# Designing an antibody Fv against Mu-like prophage protein gp16

A glutamate projects from a helix of Mu-like prophage protein gp16, from Bacillota, with a valine and a leucine close by. It offers a binder both a charge to pair with and a short hydrocarbon stem to lean against. All structures and binding outcomes described here come from computation, not from measurement.

Target sequence: MKISYDQIKKIFALAREAGLDNEVLHELVTAVTGSESIKALTKRQGIRVIDRLNQILGHTTTADRATGKQVWQINKLAEELGWKDNPRRLRGFLENRQGVSHPRYLKFSQASDVIEALKAMKKRMQREAAGSGKTP

Starting Fv: VH: EVQLVESGAEVKKPGSSVKVSCKASGYTIFNTPMHWVRQAPGQGLEWMGGILPILGITYYAQKFQGRVTITADESTSTAYMELSSLRSEDTAVYYCARRLGSKYGYSWVWGQGTTVTVSS VL: QSALTQPASVSGSLGQSVTISCTGTSSYDIGNSRVSWYQQHPGKAPNLMIYESNRASGVSNRFSGSKSGNTASLTISGLQAEDEADYYCSSTDSIREWVFGGGTKLTVL

The predicted pose of the binder on its target:
């Protein structure tokens, strides 16, 4: 599917808002999609360019780093799981699931996934401690 | 008004390094490229490289590949150029420069220049 | 050597016109590139004068730029003493590379 006219208009409008001239916009498009031509993009590539531009403007985040709150929450959940005395256990978990060695290297979406995984593990630990023995 | 202010003049010995700063006032350097151009005494302009901070991309002229490092600090709107393994032929005025968009009539803003003298 | 060739010097009398050339090579053709012209007075940073065929803001209409094939030209009409300076052409099409000509010293007689 080819990029729509509405997507093209949105890309140029967002670039203008971000203060990007056409040369910088084309570098961004090339970096995001590998294509040198905005008109030659697919609809999916157009979405990725719009997402990157919105990220730059602070509108939405799809590839941003994990927030300080997310990093804190990951470390807190790891502590609650009893991993405080073995910091390599969190490192191993992150390396196996997300390919990073420390929470500060996670992207926002990766950190959200890690948080949900650790919450699920904590709920299982709490159910086992309460004597239920059942896995959720 | 957009201005670029460079760090002060430096005298260096051969084999050492120099790091020149370029602070942008009145705007952020985050969304536009910042270039470094040098000019040896009595010689022409020579592009060294540039940085586009918003994408984290640097470009280096082939002549300086391996000796030059260009970085930016977005929080202070400052770009840096570090040239290592200095030689006497690196004696020059080092300029930072930024192209402004059509809103500013395609103007270029240049720093005042930083004189680096390399002598034994 | 520079990929853009300029004459080392040109001269003209007050009130005359001069043209400064800027020629690419076979391996660096400027026919489809954007060419800019800079003026530099001694001890000062370069100033943009011409971007393609457009004058930069505040530049006198005595300055004009053109391009034909692999050669760009800066023409200065009605020469004044203040025009005595060094002039550089450059390619400005990409943040990936910025190429300058060797420069031309303009002397006003």
């Amino acid at each position: 599917m080819k990029i729509s006219y509405d997507q093209i208009k949105k890309i140029f409008a967002l670039a203008r808002e971000a203060g990007l001239d056409n040369e910088v916009l084309h570098e961004l498009v090339t970096a995001v999609t590998g294509s040198e031509s905005i008109k030659a993009l697919t609809k999916r590539q157009g979405i990725r360019v719009i997402d990157r531009l919105n990220q730059i403007l602070g509108h939405t985040t799809t590839a941003d780093r994990a927030t300080g709150k997310q990093v804190w929450q990951i470390n807190k959940l790891a502590e609650e799981l009893g991993w405080k005395d073995n910091p390599r256990r969190l490192r191993g978990f992150l390396e196996n699931r997300q390919g990073v060695s420390h929470p500060r290297y996670l992207k926002f979406s990766q950190a959200s996934d890690v948080i949900e995984a650790l919450k699920a593990m904590k709920k299982r630990m709490q159910r086992e401690a309460a004597g239920s023995g059942k896995t959720p | 008004e957009v201005q670029l202010v460079e760090s002060g003049a430096e005298v260096k010995k051969p084999g050492s390094s120099v790091k020149v700063s370029c602070k942008a006032s009145g705007y952020t350097i985050f969304n536009t490229p910042m270039h470094w151009v040098r000019q040896a005494p009595g010689q022409g302009l020579e592009w060294m490289g540039g940085i586009l901070p918003i994408l984290g991309i640097t470009y280096y002229a082939q002549k300086f590949q391996g000796r030059v490092t260009i970085t930016a600090d977005e929080s202070t709107s400052t770009a840096y150029m570090e040239l290592s393994s200095l030689r006497s032929e690196d004696t020059a005025v080092y300029y930072c420069a930024r192209r402004l968009g059509s809103k500013y009539g395609y103007s270029w803003v240049w720093g005042q220049g930083t004189t680096v003298t390399v002598s034994s | 050597q520079s990929a853009l060739t300029q004459p080392a010097s040109v001269s003209g009398s007050l009130g005359q016109s001069v043209t400064i050339s800027c020629t690419g090579t076979s391996s660096y053709d400027i026919g489809n590139s954007r060419v800019s012209w800079y003026q530099q007075h001694p001890g000062k940073a370069p100033n943009l004068m011409i971007y393609e065929s457009n004058r930069a803001s505040g530049v006198s209409n005595r300055f004009s730029g053109s391009k034909s094939g692999n050669t760009a030209s800066l023409t200065i009409s009605g020469l004044q003493a203040e025009d005595e300076a060094d002039y550089y052409c450059s390619s400005t099409d990409s943040i990936r590379e910025w190429v300058f000509g060797g420069g031309t010293k303009l002397t006003v007689l």

Binder residues are marked VH or VL, and unmarked residues belong to the target. Numbering runs sequentially along each chain.

At the start, E27 forms a salt bridge with VL R96, hydrogen-bonds to VH Y59 and rests against VL I95. Nearby, VH L52, VH I54 and VH L55 cover a hydrophobic patch made of L20, V24, L28 and I56. VH R99 pairs with D21 and E23, while VH N31 hydrogen-bonds to the backbone of A18 and G19. Each round mutates the best design so far, called the reference, and is compared with it.

## Round 1: VH L55N and VL R96K

VH L55 lies against E27 and L28, and VL R96 pairs with E27. What happens when the leucine turns polar and lysine supplies the charge?

Result: Predicted affinity decreases sharply, and the starting design remains the reference. The variant cannot be placed reliably on the target. Lost hydrophobic cover or a poorer salt bridge could be responsible.

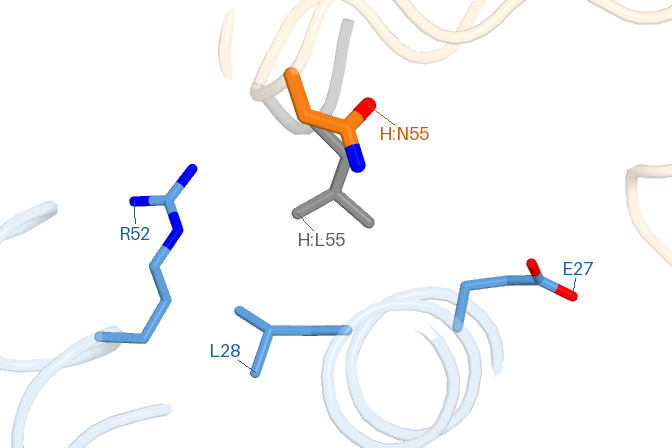
VH L55N is overlaid on the reference pose near E27, L28 and R52, with the old side chain gray, the new one orange and target residues blue. Here and below, any dashes link polar atoms that lie close in one sampled model; a bond that most other predictions lack is treated as absent in the text.

## Round 2: VH F30R and VH K103D

Neither VH F30 nor VH K103 touches the target consistently. What follows from adding a charge at one and reversing it at the other?

Result: The modelled interaction gets stronger, and this variant becomes the reference. In a shifted pose, VH D103 forms a salt bridge with R91 and lies against R88, while VH R30 grazes I56. An acid plausibly suits those target arginines better than lysine does, though neither mutation is tested alone.

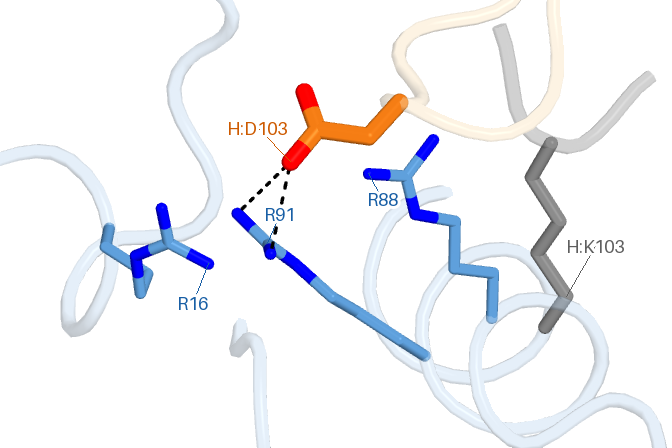
VH K103D is shown with R16, R88 and R91, with the unmutated binder overlaid on the variant's pose.

## Round 3: VH N31T, VH Y106E and VL G31R

VH N31 now hydrogen-bonds to the backbone of G19 and E95, whereas VH Y106 and VL G31 have no lasting contacts. How does the design respond to replacing all three?

Result: The combination is predicted to be deleterious and is dropped. VH T31 rests against L20 without the backbone bonds, and the other new residues find no steady partner. Threonine may be too short to stand in for the asparagine amide.

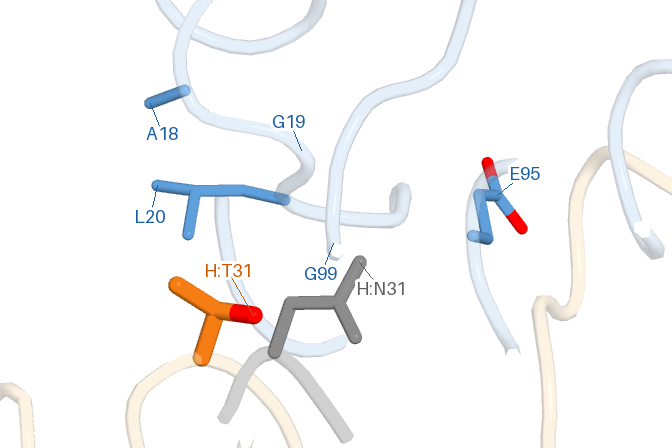
VH N31T is shown with G19, L20 and E95.

## Round 4: VH R99S, VH Y104R and VL R34K

VH R99 pairs with D21 and E23, VL R34 also pairs with E23, and VH Y104 brushes R89. What does rearranging the positive charges do?

Result: Predicted affinity decreases, so the reference stands. The pose shifts and VL K34 keeps the salt bridge to E23, but VH S99 and VH R104 make no consistent contact. Removing the charge partner of D21 is a likely cost.

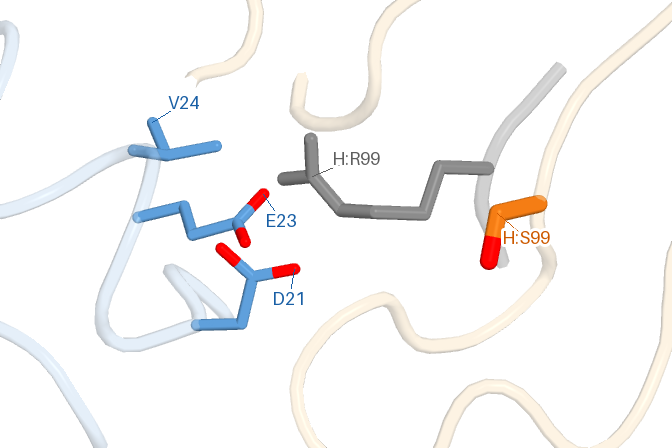
VH R99S is shown beside D21, E23 and V24.

## Round 5: VH I54V, VH I57A and VL S94N

VH I54 sits against I56, while VH I57 and VL S94 only skim E27 and E23, respectively. What comes of trimming both isoleucines and enlarging the serine?

Result: Predicted affinity increases greatly, and all three mutations enter the reference. VH V54 reaches both L20 and I56, VH A57 has no steady contact, and VL N94 still skims E23. Elsewhere, VH Y106 settles against E23 and VL I95 gains E23 and V24, although VH R99 loses its bridge to E23. Smaller side chains may let the loops seat more closely, but the credit belongs to the set.

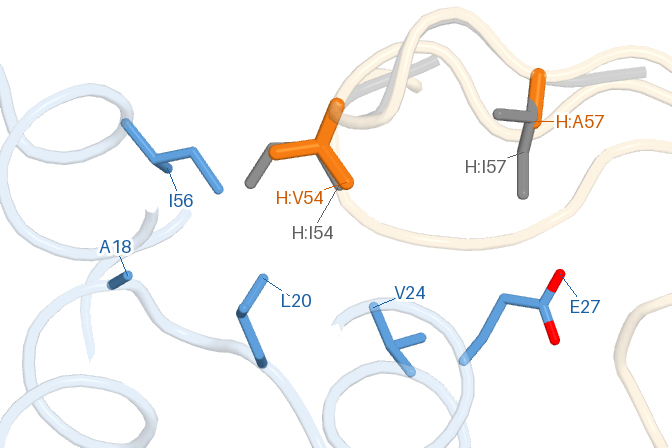
VH I54V and VH I57A are shown with L20, V24, E27 and I56.

## Round 6: VH R30M and VH S102K

In this reference, VH R30 hydrogen-bonds to the I56 backbone and VH S102 lightly touches D21. How does moving a positive charge from CDR-H1 to CDR-H3 play out?

Result: The modelled interaction gets much weaker, and neither mutation is kept. Both new residues lack steady contacts, and VH V54 loses L20. Methionine's side chain cannot donate the hydrogen bond, and the lysine forms no compensating salt bridge, which may explain the decline.

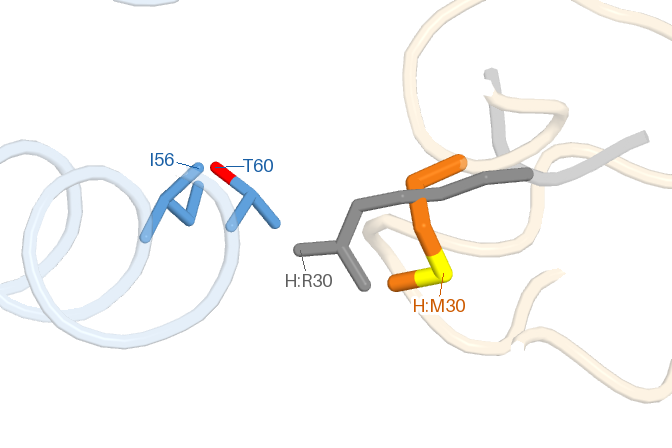
VH R30M is shown near I56 and T60.

## Round 7: VH N31Y and VH V54D

VH N31 bonds to the G19 backbone, and VH V54 nestles against L20 and I56. What do an aromatic ring and an acid do in their places?

Result: The pair is predicted to be strongly deleterious and is discarded. The Fv adopts a different pose, with VH Y31 against R52 and Q55, and VH D54 paired with R52. That salt bridge probably cannot repay the loss of the original hydrophobic fit and backbone bond.

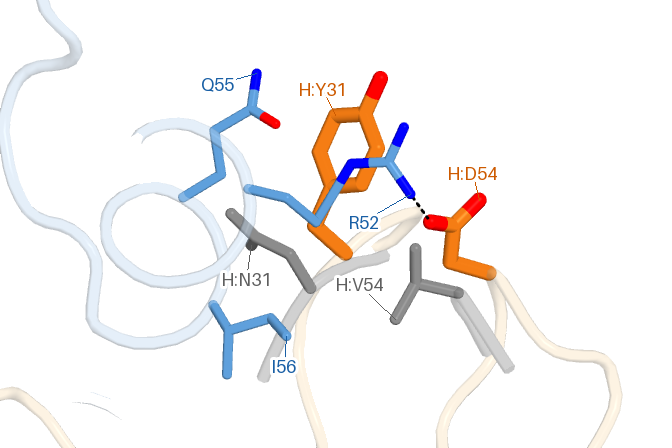
VH N31Y and VH V54D are shown with R52, Q55 and I56, with the unmutated binder overlaid on the variant's pose.

## Round 8: VH G101P and VL I95V

VH G101 grazes D21, and VL I95 lies across E23, V24 and E27. What is the effect of stiffening CDR-H3 and removing one carbon from the isoleucine?

Result: Predicted affinity decreases, leaving the reference unchanged. VL V95 touches the same residues, but VH P101 has no steady contact. VH Y106 loses E23 while VH R99 regains its bridge there, suggesting that proline disturbs the arrangement of CDR-H3.

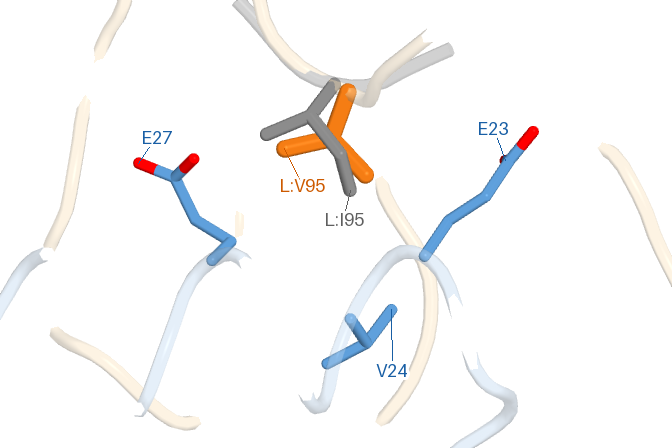
VL I95V is shown with E23, V24 and E27.

## Round 9: VH V54F and VH G101N

VH V54 contacts L20 and I56, and VH G101 just reaches D21. How do larger residues fare at both positions?

Result: The modelled interaction weakens greatly, and the variant is set aside. No dependable pose emerges, so contacts cannot explain this. Phenylalanine may crowd the hydrophobic patch, or the loop may need glycine's flexibility.

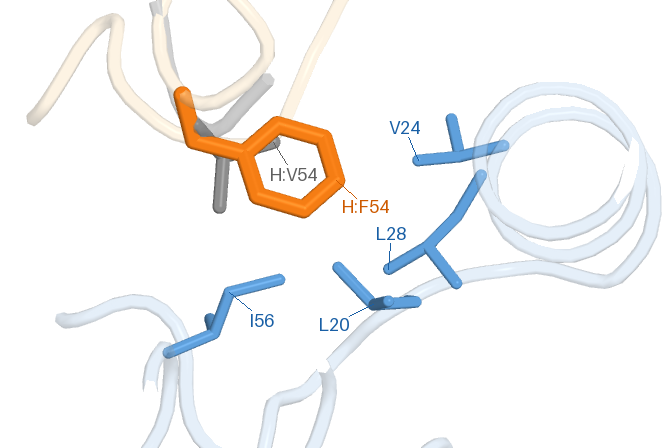
VH V54F is shown with L20, V24, L28 and I56.

## Round 10: VH R99K and VH S102R

VH R99 forms a salt bridge with D21, which VH S102 only brushes. What does a lysine and arginine pair do beside this acid?

Result: A large decrease in predicted affinity rules the pair out. VH K99 bridges to E23 instead of D21. VH R102 hydrogen-bonds to the L20 backbone but comes close to the like charge of R16. Other contacts reshuffle, with VH N31 trading the backbone of G19 for that of G99. Repulsion and the lost D21 bridge may both contribute.

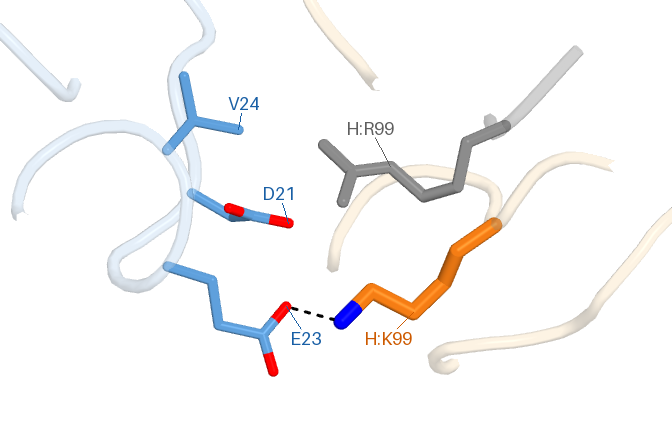
VH R99K is shown beside D21, E23 and V24.

## Round 11: VH R30I and VH R99V

VH R30 bonds to the I56 backbone, and VH R99 pairs with D21. What if both arginines become branched hydrophobic residues?

Result: These mutations are predicted to be highly deleterious and are not retained. The binding pose is too uncertain to read, but neither side chain can make arginine's polar interactions, which is a plausible cause.

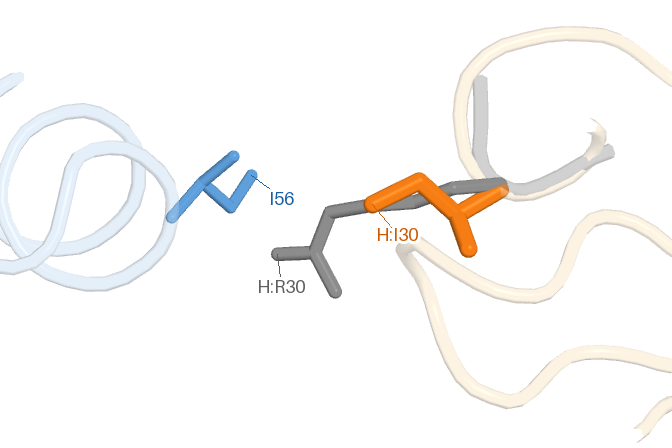
VH R30I is shown near I56.

## Round 12: VH T28V and VH R98Y

VH T28 rests against R97, with a hydrogen bond between their backbones, and VH R98 bonds to the N96 backbone. How do valine and tyrosine compare here?

Result: Predicted affinity falls steeply, and the reference holds. Neither new residue keeps a steady contact. Farther off, VH N31 loses its G19 bond and VL I95 loses E23 and V24. The contacts around N96 and R97 may therefore help position the whole Fv.

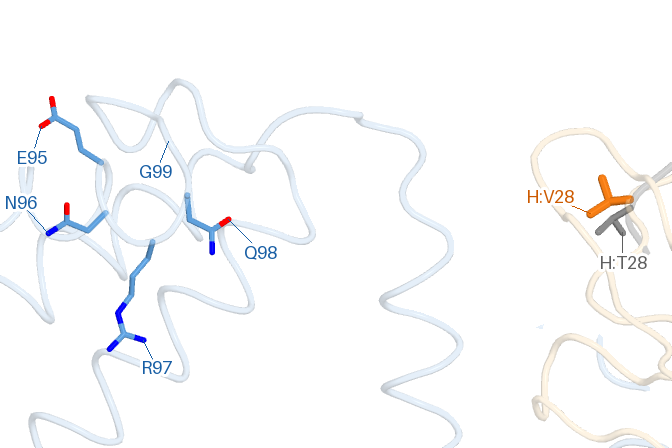
VH T28V is shown with N96, R97 and Q98.

## Round 13: VH G26F, VH L55H and VL R96Y

VH G26 skims R97, VH L55 covers E27 and L28, and VL R96 pairs with E27. What happens with a ring at each position?

Result: The modelled interaction becomes far weaker, and none of the mutations is carried forward. There is no trustworthy pose to inspect. As in round 1, VH L55 and VL R96 change together, so at least one probably matters, but their roles cannot be separated.

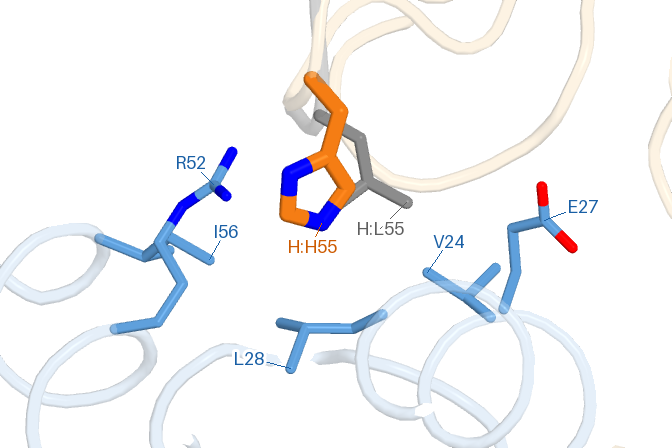
VH L55H is overlaid on the reference pose near V24, E27, L28, R52 and I56.

## Round 14: VH Y104L and VH W108D

VH Y104 makes glancing contact with N96, and VH W108 has no steady target partner. What follows from replacing these CDR-H3 aromatics?

Result: The change is predicted to be strongly deleterious, so the reference stays. The variant has no reliable pose, and the old contacts do not explain the loss. These rings may support the loop's shape or the pairing of VH with VL.

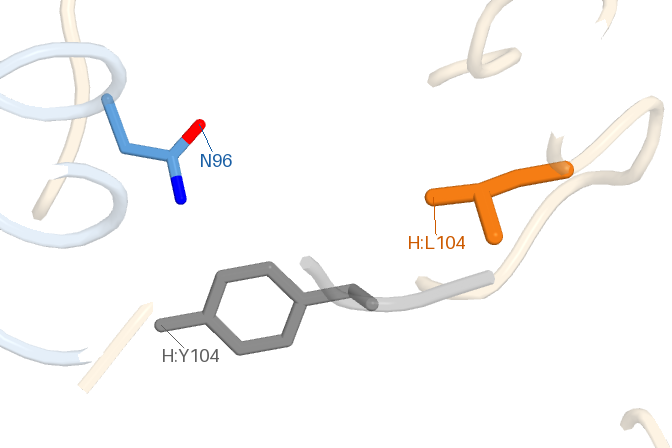
VH Y104L is overlaid on the reference pose near N96.

## The resulting design and what the target favors

The best design overall comes from round 5 and carries VH F30R, VH I54V, VH I57A, VH K103D and VL S94N. Its predicted affinity is far higher than that of the starting Fv, and its interface is modelled with moderate confidence.

Final Fv: VH: EVQLVESGAEVKKPGSSVKVSCKASGYTIRNTPMHWVRQAPGQGLEWMGGILPVLGATYYAQKFQGRVTITADESTSTAYMELSSLRSEDTAVYYCARRLGSDYGYSWVWGQGTTVTVSS VL: QSALTQPASVSGSLGQSVTISCTGTSSYDIGNSRVSWYQQHPGKAPNLMIYESNRASGVSNRFSGSKSGNTASLTISGLQAEDEADYYCSSTDNIREWVFGGGTKLTVL

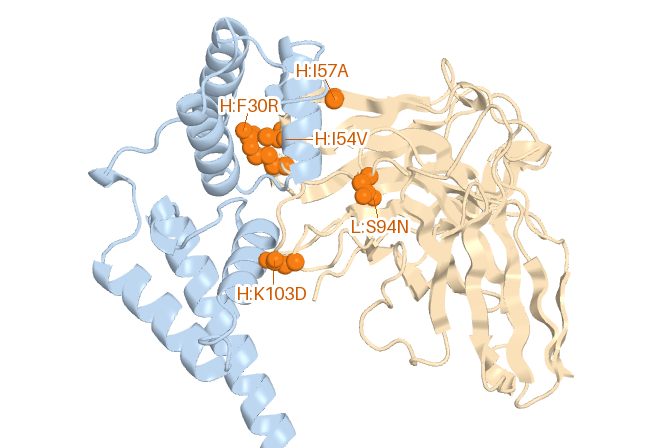
The whole final complex is shown with the target pale blue, the binder pale orange and side chains that differ from the start as orange spheres.

The predictions favor aliphatic side chains of modest size over L20, V24, L28 and I56, as supplied by VH L52, VH V54, VH L55 and VL I95. They also favor precisely placed charge partners: VH R99 for D21, VL R34 for E23, VL R96 for E27, and VH D103 for R88 and R91, despite nearby E95. VH Y59 adds a hydrogen bond to E27, and VH Y106 covers E23.

Around this core, the models favor hydrogen-bond donors that reach the target backbone: VH R30 at I56, VH N31 at G19 and VH R98 at N96. VH Y27 and VH T28 hold R97.

Because every round combines mutations, warnings about single positions remain inferences. The predictions argue against an acid or a bulky ring at VH 54, polar residues at VH 55, positive charge at VH 102 and any tested replacement of VH R99. They also favor keeping VH G101 and the CDR-H3 aromatics, even where these scarcely meet the target.